The target is a DUF2795 domain-containing protein from Burkholderiaceae: MPSTPAPAAGSSGQRPPNDAALDALKQRVQQAIDDVSYPARRDTLIDSAREHDAPADVVDALRTLPDESFGSFNEVSASIAAHA

The starting design is a 63-residue minibinder: SRIERFLEMVERMLESRKKYGDFKLRIELGGYSFEFPISKDASEEHLKSILRTIRRLAEKFLN

Predicted complex (target, then binder):
């Protein structure tokens, strides 16, 4: 069963299904902003994503975030989950 | 309301950073777990940002 890694196909533990979709978005955003040093403002996150030529959906997710200082990627991903 | 009471509890936990030092705030909502590292020296602006995020999560998952 060589399907794609963790976001693959229908296999889930006890976690709600939404966890896989959030994990996929989080991974894409994390790759797009992997050079950011925290704390970071929203505009810094967006600038990094643009420099990485991130897809429009990743940039749009970052643009919906409040313009606040984020202390870690955990805060960014939680805010994405809150606004998705 | 239930959400406002939850947020008051979280705010009190965040305020305790001055007394107990650095900690990780963990909340569980709708089967999801969210962790926020909190410095004892975190600014009020940063804590308000975290509270706004937690409010939106609560509005989404506690309803």
């Amino acid at each position: 069963m060589p399907s794609t890694p963790a976001p693959a196909a229908g296999s889930s533990g006890q976690r709600p299904p939404n966890d896989a979709a959030l994990d996929a978005l989080k991974q894409r955003v994390q790759q797009a902003i992997d050079d950011v040093s925290y704390p970071a403002r929203r505009d810094t996150l967006i600038d990094s994503a643009r420099e990485h030529d991130a897809p429009a959906d990743v940039v749009d997710a970052l643009r919906t975030l409040p313009d606040e200082s984020f202390g870690s990627f955990n805060e960014v991903s939680a805010s994405i989950a809150a606004h998705a | 309301s239930r959400i406002e009471r939850f947020l008051e509890m979280v705010e009190r936990m965040l305020e305790s950073r001055k007394k107990y030092g650095d900690f990780k705030l963990r909340i569980e909502l709708g089967g999801y777990s969210f962790e926020f590292p909190i410095s004892k020296d975190a600014s009020e602006e940063h804590l308000k940002s975290i509270l706004r995020t937690i409010r939106r999560l609560a509005e989404k998952f506690l309803n």

The site lies mainly along target residues E68 to A84. It runs from a polar, acidic patch around E68, N74 and E75 to a helical face of alanines, A78, A81 and A82, with D19 nearby. The binder meets it with its second strand (Y32, F34, F36) and second helix (contacts from H46 to K60). All structures and outcomes here are computed predictions, untested by experiment. Each variant is made from and compared with the parent, the best design so far.

## Variant 1

What happens with F36K, L57V and F61Y together?

Predicted binding is reduced, and the parent stays. Binder F36 rests against target E75 and A78, and L57 against target A81 and A82, while F61 has no steady partner. The variant cannot be placed reliably. A charged lysine and a shorter valine probably cover the alanines less well, though no replacement is isolated.

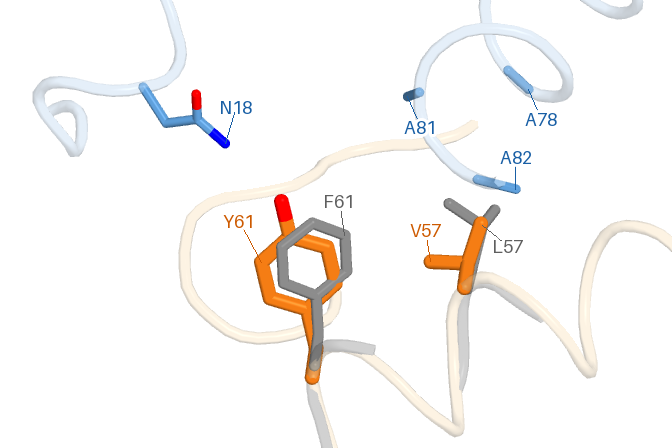
L57V and F61Y laid onto the parent's pose near target N18, A78, A81 and A82, with old side chains gray, new ones orange and target residues blue. The close-ups each come from a single predicted structure, whose polar contacts are dashed; only those that persist from model to model count as bonds in the text.

## Variant 2

How do Y32H and R56L fare?

The modelled interaction gets stronger, and this becomes the parent. Binder Y32 touches target P16 and D19 and hydrogen bonds to N18; in a shifted pose, H32 lies against target D19 and hydrogen bonds to it. On the helix, L56 gives up arginine's hydrogen bond to target H83 but packs against A82 and H83. Histidine suits a carboxylate and leucine suits an alanine surface, so either could contribute.

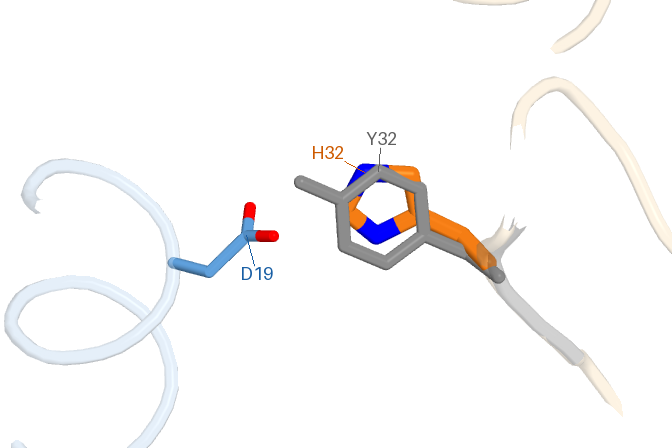
Y32H beside target D19, with the old binder laid onto the new pose.

## Variant 3

What does S49R do alone?

It improves predicted binding and is kept. Binder S49, on the second helix, hydrogen bonds to target E68. As the pose adjusts, arginine lies along E68 and bonds to the backbone of target S69. Its reach and positive charge plausibly suit this acidic loop.

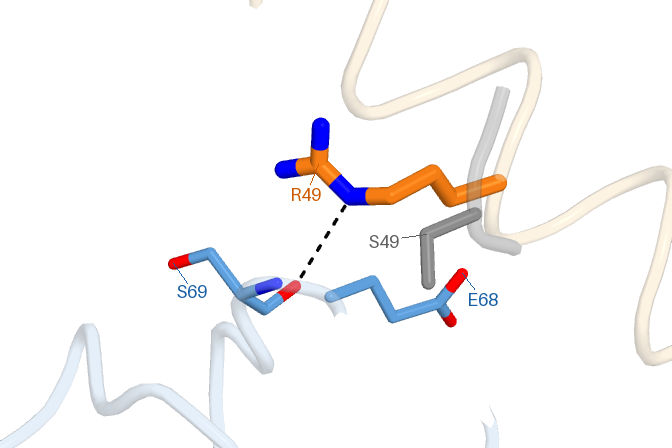
S49R with target E68 and S69.

## Variant 4

What follows from P37E, K48R and L51Y?

The variant scores above the parent and takes its place. Binder P37, on the second strand, sits against target N74, which E37 only grazes. Helix positions 48 and 51 have no steady target contact before or after. The pose moves, and binder E35 loses a backbone hydrogen bond to target N74. These contacts do not explain the gain.

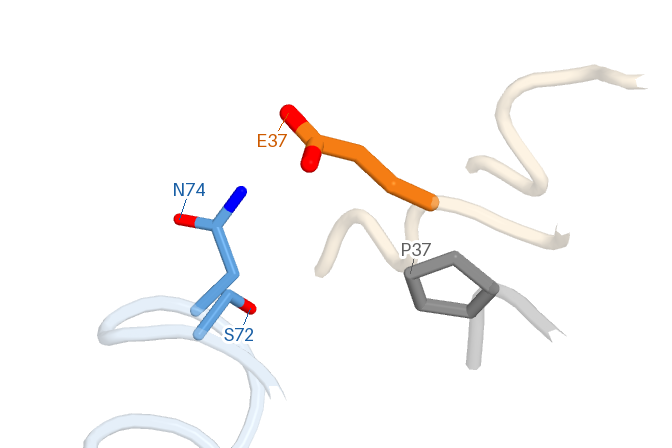
P37E with target S72 and N74.

## Variant 5

What is the effect of K60Y?

Predicted binding is sharply reduced, so the replacement is dropped. Binder K60, near the end of the second helix, hydrogen bonds to the backbone of target A81 and A84; with tyrosine, no dependable pose emerges. Lysine's flexible, charged tip probably suits the exposed carbonyls at the end of the target helix better than a bulky ring does.

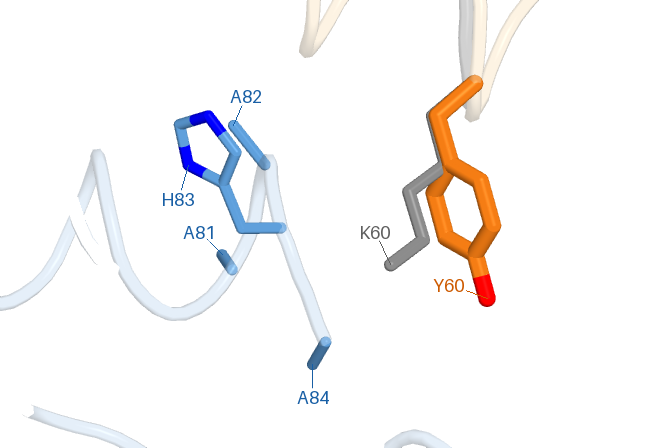
K60Y laid onto the parent's pose, with target A81, A82, H83 and A84.

## Variant 6

How does the design respond to K24I and I27L?

Predicted binding is improved, and both are carried forward. These first-strand positions make no steady target contact in either design. The pose shifts, however: binder E37 gains a hydrogen bond to target S72 and packing against N74, while binder F36 leaves target E75. The effect may be indirect, through how the binder's strands sit.

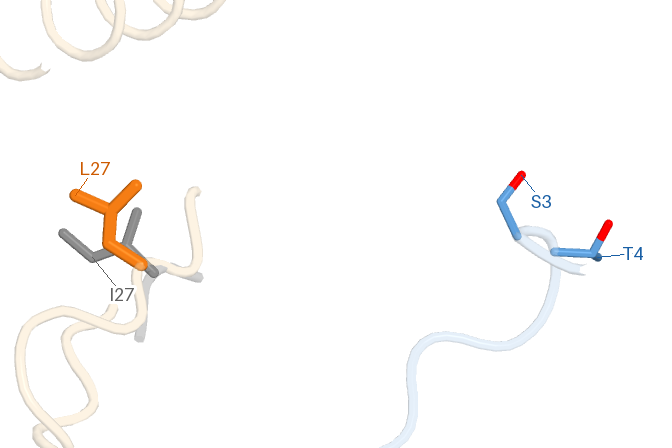
I27L with target S3 and T4.

## Variant 7

What about E37A with I50V?

This pair scores far below the parent and is discarded. Alanine cannot make the hydrogen bonds that binder E37 forms with target S72 and N74. In the altered pose it only brushes target E75, as does V50, where isoleucine packs against that residue. The lost polar contacts are a plausible cause, but the smaller side chain at 50 may share the blame.

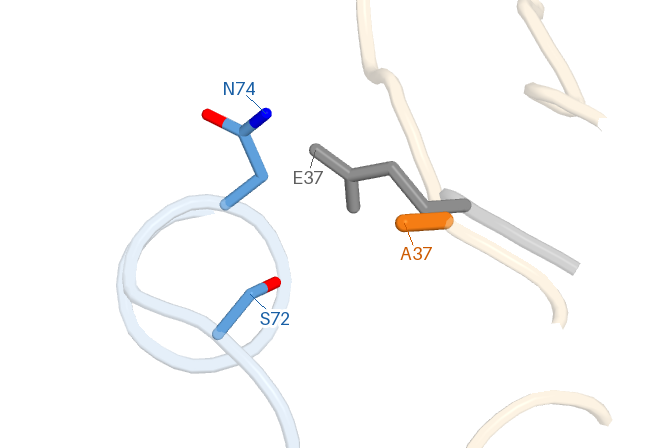
E37A with target S72 and N74.

## Variant 8

Where do R49S and L57Y lead?

The modelled interaction gets much weaker, and the parent stands. The variant has no trustworthy pose. Serine lacks the reach that takes binder R49 to target S69, and tyrosine may be too large where binder L57 meets target A81 and A82. Variant 3 suggests that losing arginine accounts for some of the drop.

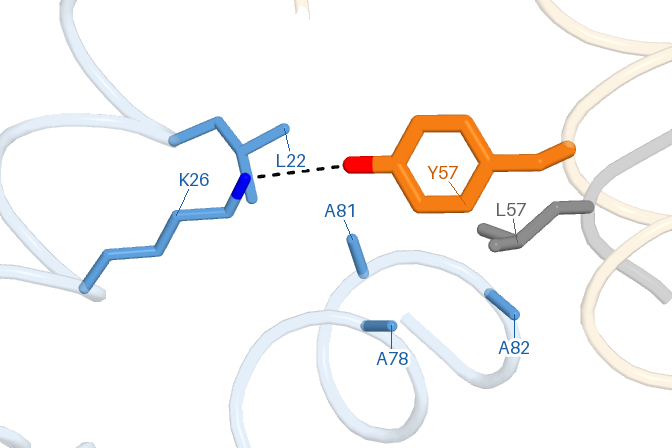
L57Y with target L22, K26, A78, A81 and A82.

## Variant 9

What if H32Y, R49S and L56R restore the starting residues?

Predicted binding is greatly reduced, and none is kept. Each still forms a hydrogen bond: Y32 to target D19, S49 to target E68 and R56 to target H83. Yet the bond to the target S69 backbone goes, and binder E37 loses its hold on target S72 and N74. The result agrees with variants 2 and 3, and suggests that simply having a hydrogen bond is not enough.

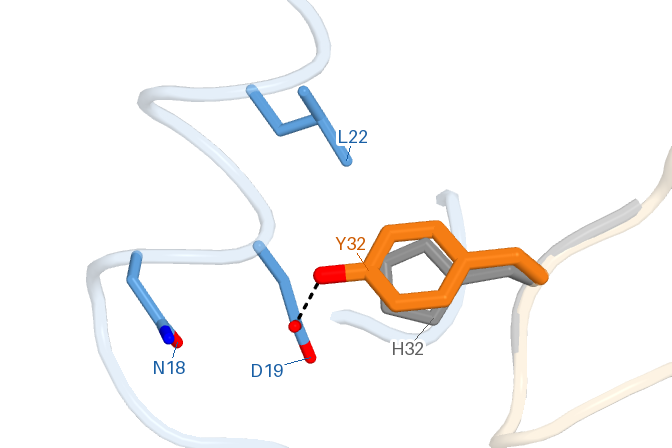
H32Y with target N18, D19 and L22.

## Variant 10

How do E35M and F36H compare with the parent?

Predicted binding is essentially unchanged, so the parent remains. With the pose shifted, binder M35 packs against target N74, which glutamate only skims, while H36 keeps little of phenylalanine's contact with target A78. A gain and a loss along the strand may cancel, or both may be minor.

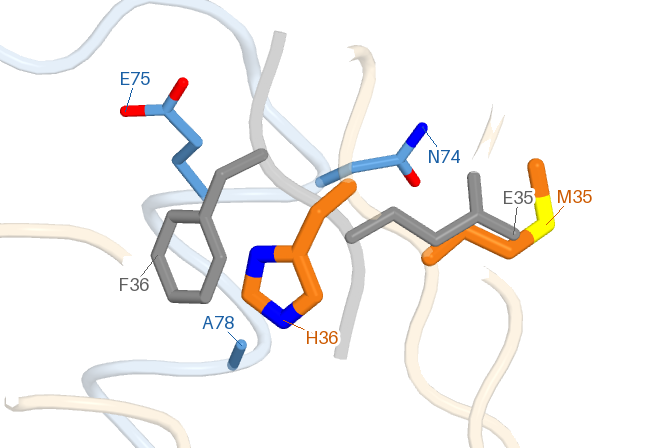
F36H and E35M with target N74, E75 and A78.

## Variant 11

What does F34Y change?

The modelled interaction gets weaker, and phenylalanine stays. Either ring at this strand position covers target A78 and A81, but with tyrosine the pose moves and binder E37 no longer packs against target N74. The added hydroxyl may fit poorly on a surface of methyl groups.

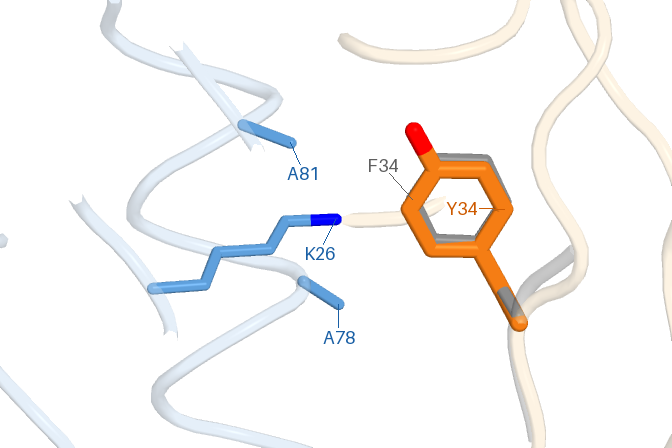
F34Y with target K26, A78 and A81, the old binder laid onto the new pose.

## Variant 12

What comes of pairing F34L with L56N?

The variant scores well below the parent and is set aside. Binder F34 covers target A78 and A81, and L56 covers target A82; after the replacements, the binder's placement is uncertain. A smaller side chain at one position and a polar one at the other probably erode the nonpolar contact, in unknown shares.

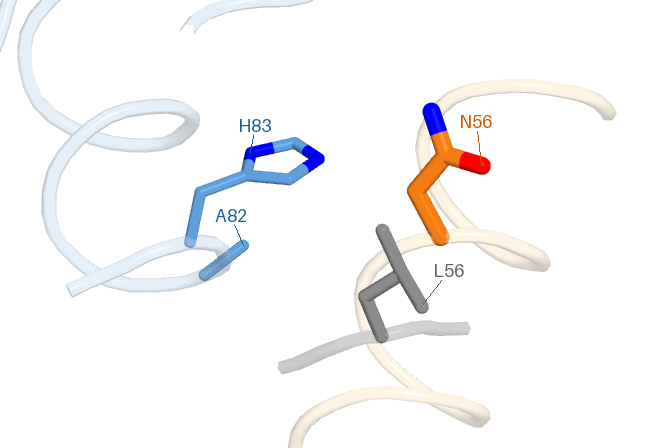
L56N laid onto the parent's pose, with target A82 and H83.

## Variant 13

How do E37F and K60Y turn out?

Predicted binding falls steeply, and neither is retained. No reliable pose is found. Phenylalanine cannot reproduce the hydrogen bonds from binder E37 to target S72 and N74, and the lysine that reaches target A81 and A84 is gone. Since K60Y alone causes a large drop in variant 5, this says little about E37F itself.

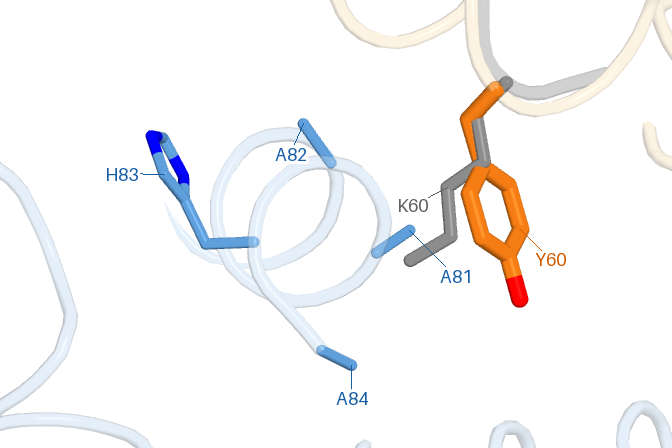
K60Y placed on the parent's pose beside target A81, A82, H83 and A84.

## Variant 14

What results from E35H, H46K and T53M?

Together they score below the parent, which is kept. Binder K46 forms a salt bridge with target E75 in place of histidine's hydrogen bond and packing. M53 adds target S79 to threonine's contact with A78, and position 35 still only grazes target N74. In the new pose, binder F61 gains target A81 while binder I50 loses target E75. Several changes look favorable, so the contacts leave the decline largely unexplained.

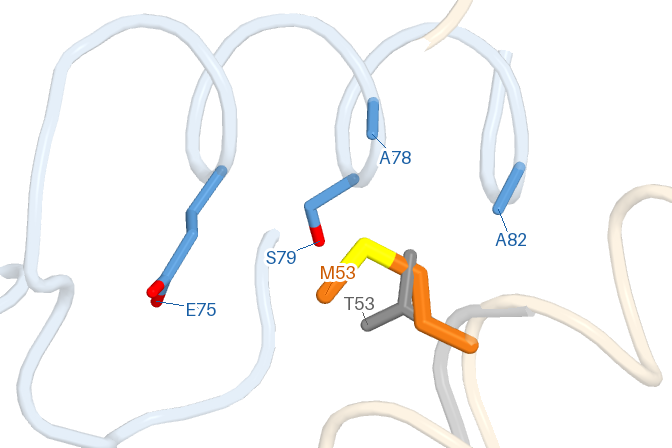
T53M with target E75, A78, S79 and A82.

## Variant 15

What do H46A, R49N and F61Y do?

They leave predicted binding about level and are not adopted. Binder A46 loses histidine's contacts with target E75, N49 keeps the contact with target E68 and the bond to the S69 backbone, and Y61 just reaches target L22 and A81. In this combination H46 appears dispensable, and a neutral donor seems able to serve at 49.

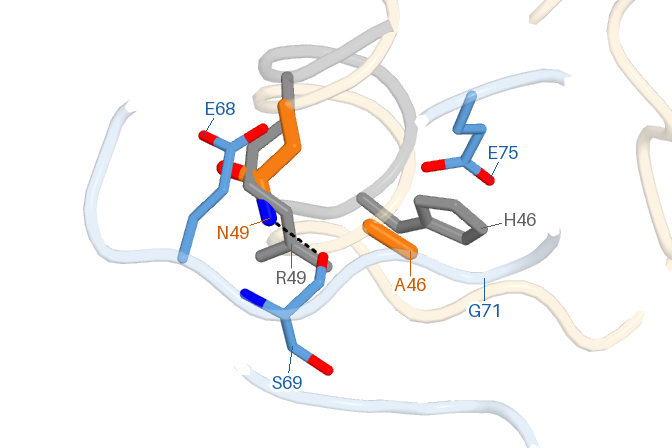
R49N and H46A with target E68, S69, G71 and E75.

## Variant 16

How does a variant with E35K, F36H and H46L perform?

Its modelled interaction is far weaker, and the parent holds. There is no credible pose to compare with the parent's, where binder E35 skims target N74, F36 meets target A78 and H46 bonds to target E75. Variants 10 and 15 tolerate F36H and the loss of H46, so the cause may be lysine at 35, leucine at 46 or the combination.

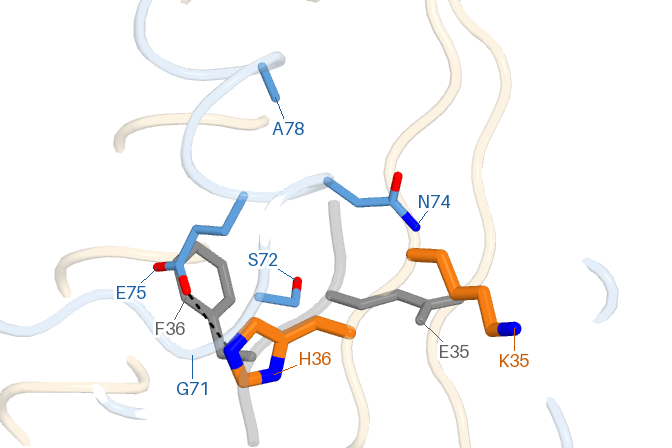
F36H and E35K with target G71, S72, N74, E75 and A78.

## Variant 17

What happens with I50L?

It scores about the same as the parent, so isoleucine stays. Leucine makes less contact with target E75, and the pose shifts. Binder E37 loses target S72 and N74, while binder E35 gains a backbone hydrogen bond to target N74 and binder F36 regains target E75. The strand seems to have another, comparable way of meeting this patch.

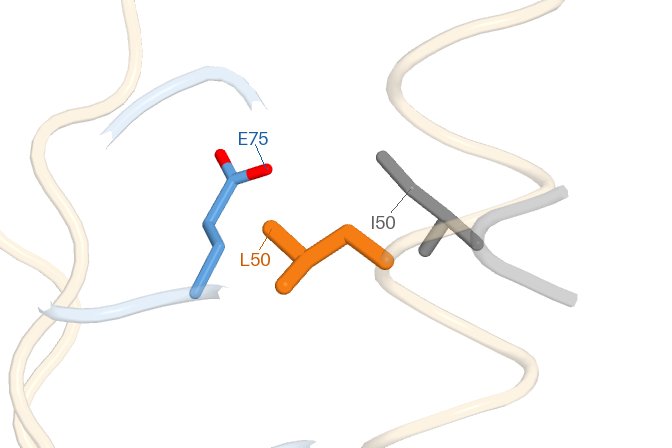
I50L with target E75.

## The resulting design

The best design is variant 6, whose predicted binding is far above that of the start: SRIERFLEMVERMLESRKKYGDFILRLELGGHSFEFEISKDASEEHLRRIYRTIRLLAEKFLN

It carries K24I, I27L, Y32H, P37E, K48R, S49R, L51Y and R56L, and its interface is predicted with confidence.

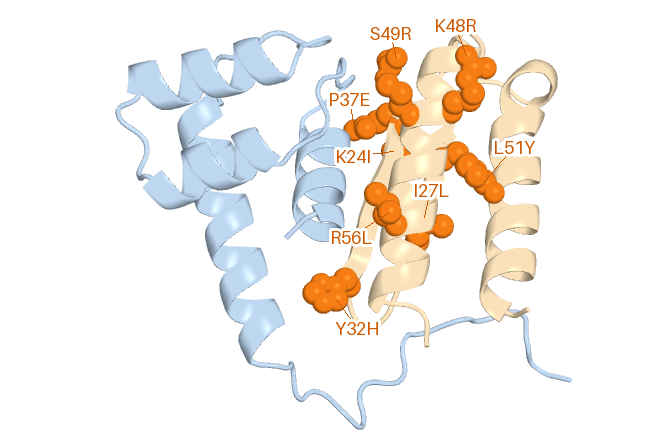
The whole final complex, with the target pale blue, the binder pale orange and side chains that differ from the start as orange spheres.

## What does this target want from a binder?

The predictions favor nonpolar cover over target A78, A81 and A82, supplied by binder F34, L56 and L57 with F36 and T53 alongside. Of these, only phenylalanine at 34 is tested by itself.

Around that center they favor polar side chains: lysine at 60 for the backbone of target A81 and A84, and arginine at 49, or perhaps asparagine, for the backbone of target S69. Histidine at 32 for target D19 and glutamate at 37 for target S72 and N74 have support only from combined replacements. The salt bridge from binder R52 to target E68 goes untested. Positions 35, 36, 46 and 50 allow some variation, and the pair I24 and L27 appears to help indirectly.

The predictions disfavor tyrosine at 34 or 60 and serine at 49. Less certainly, they argue against resizing L57, putting a polar residue at 56, or trimming E37 and I50 together.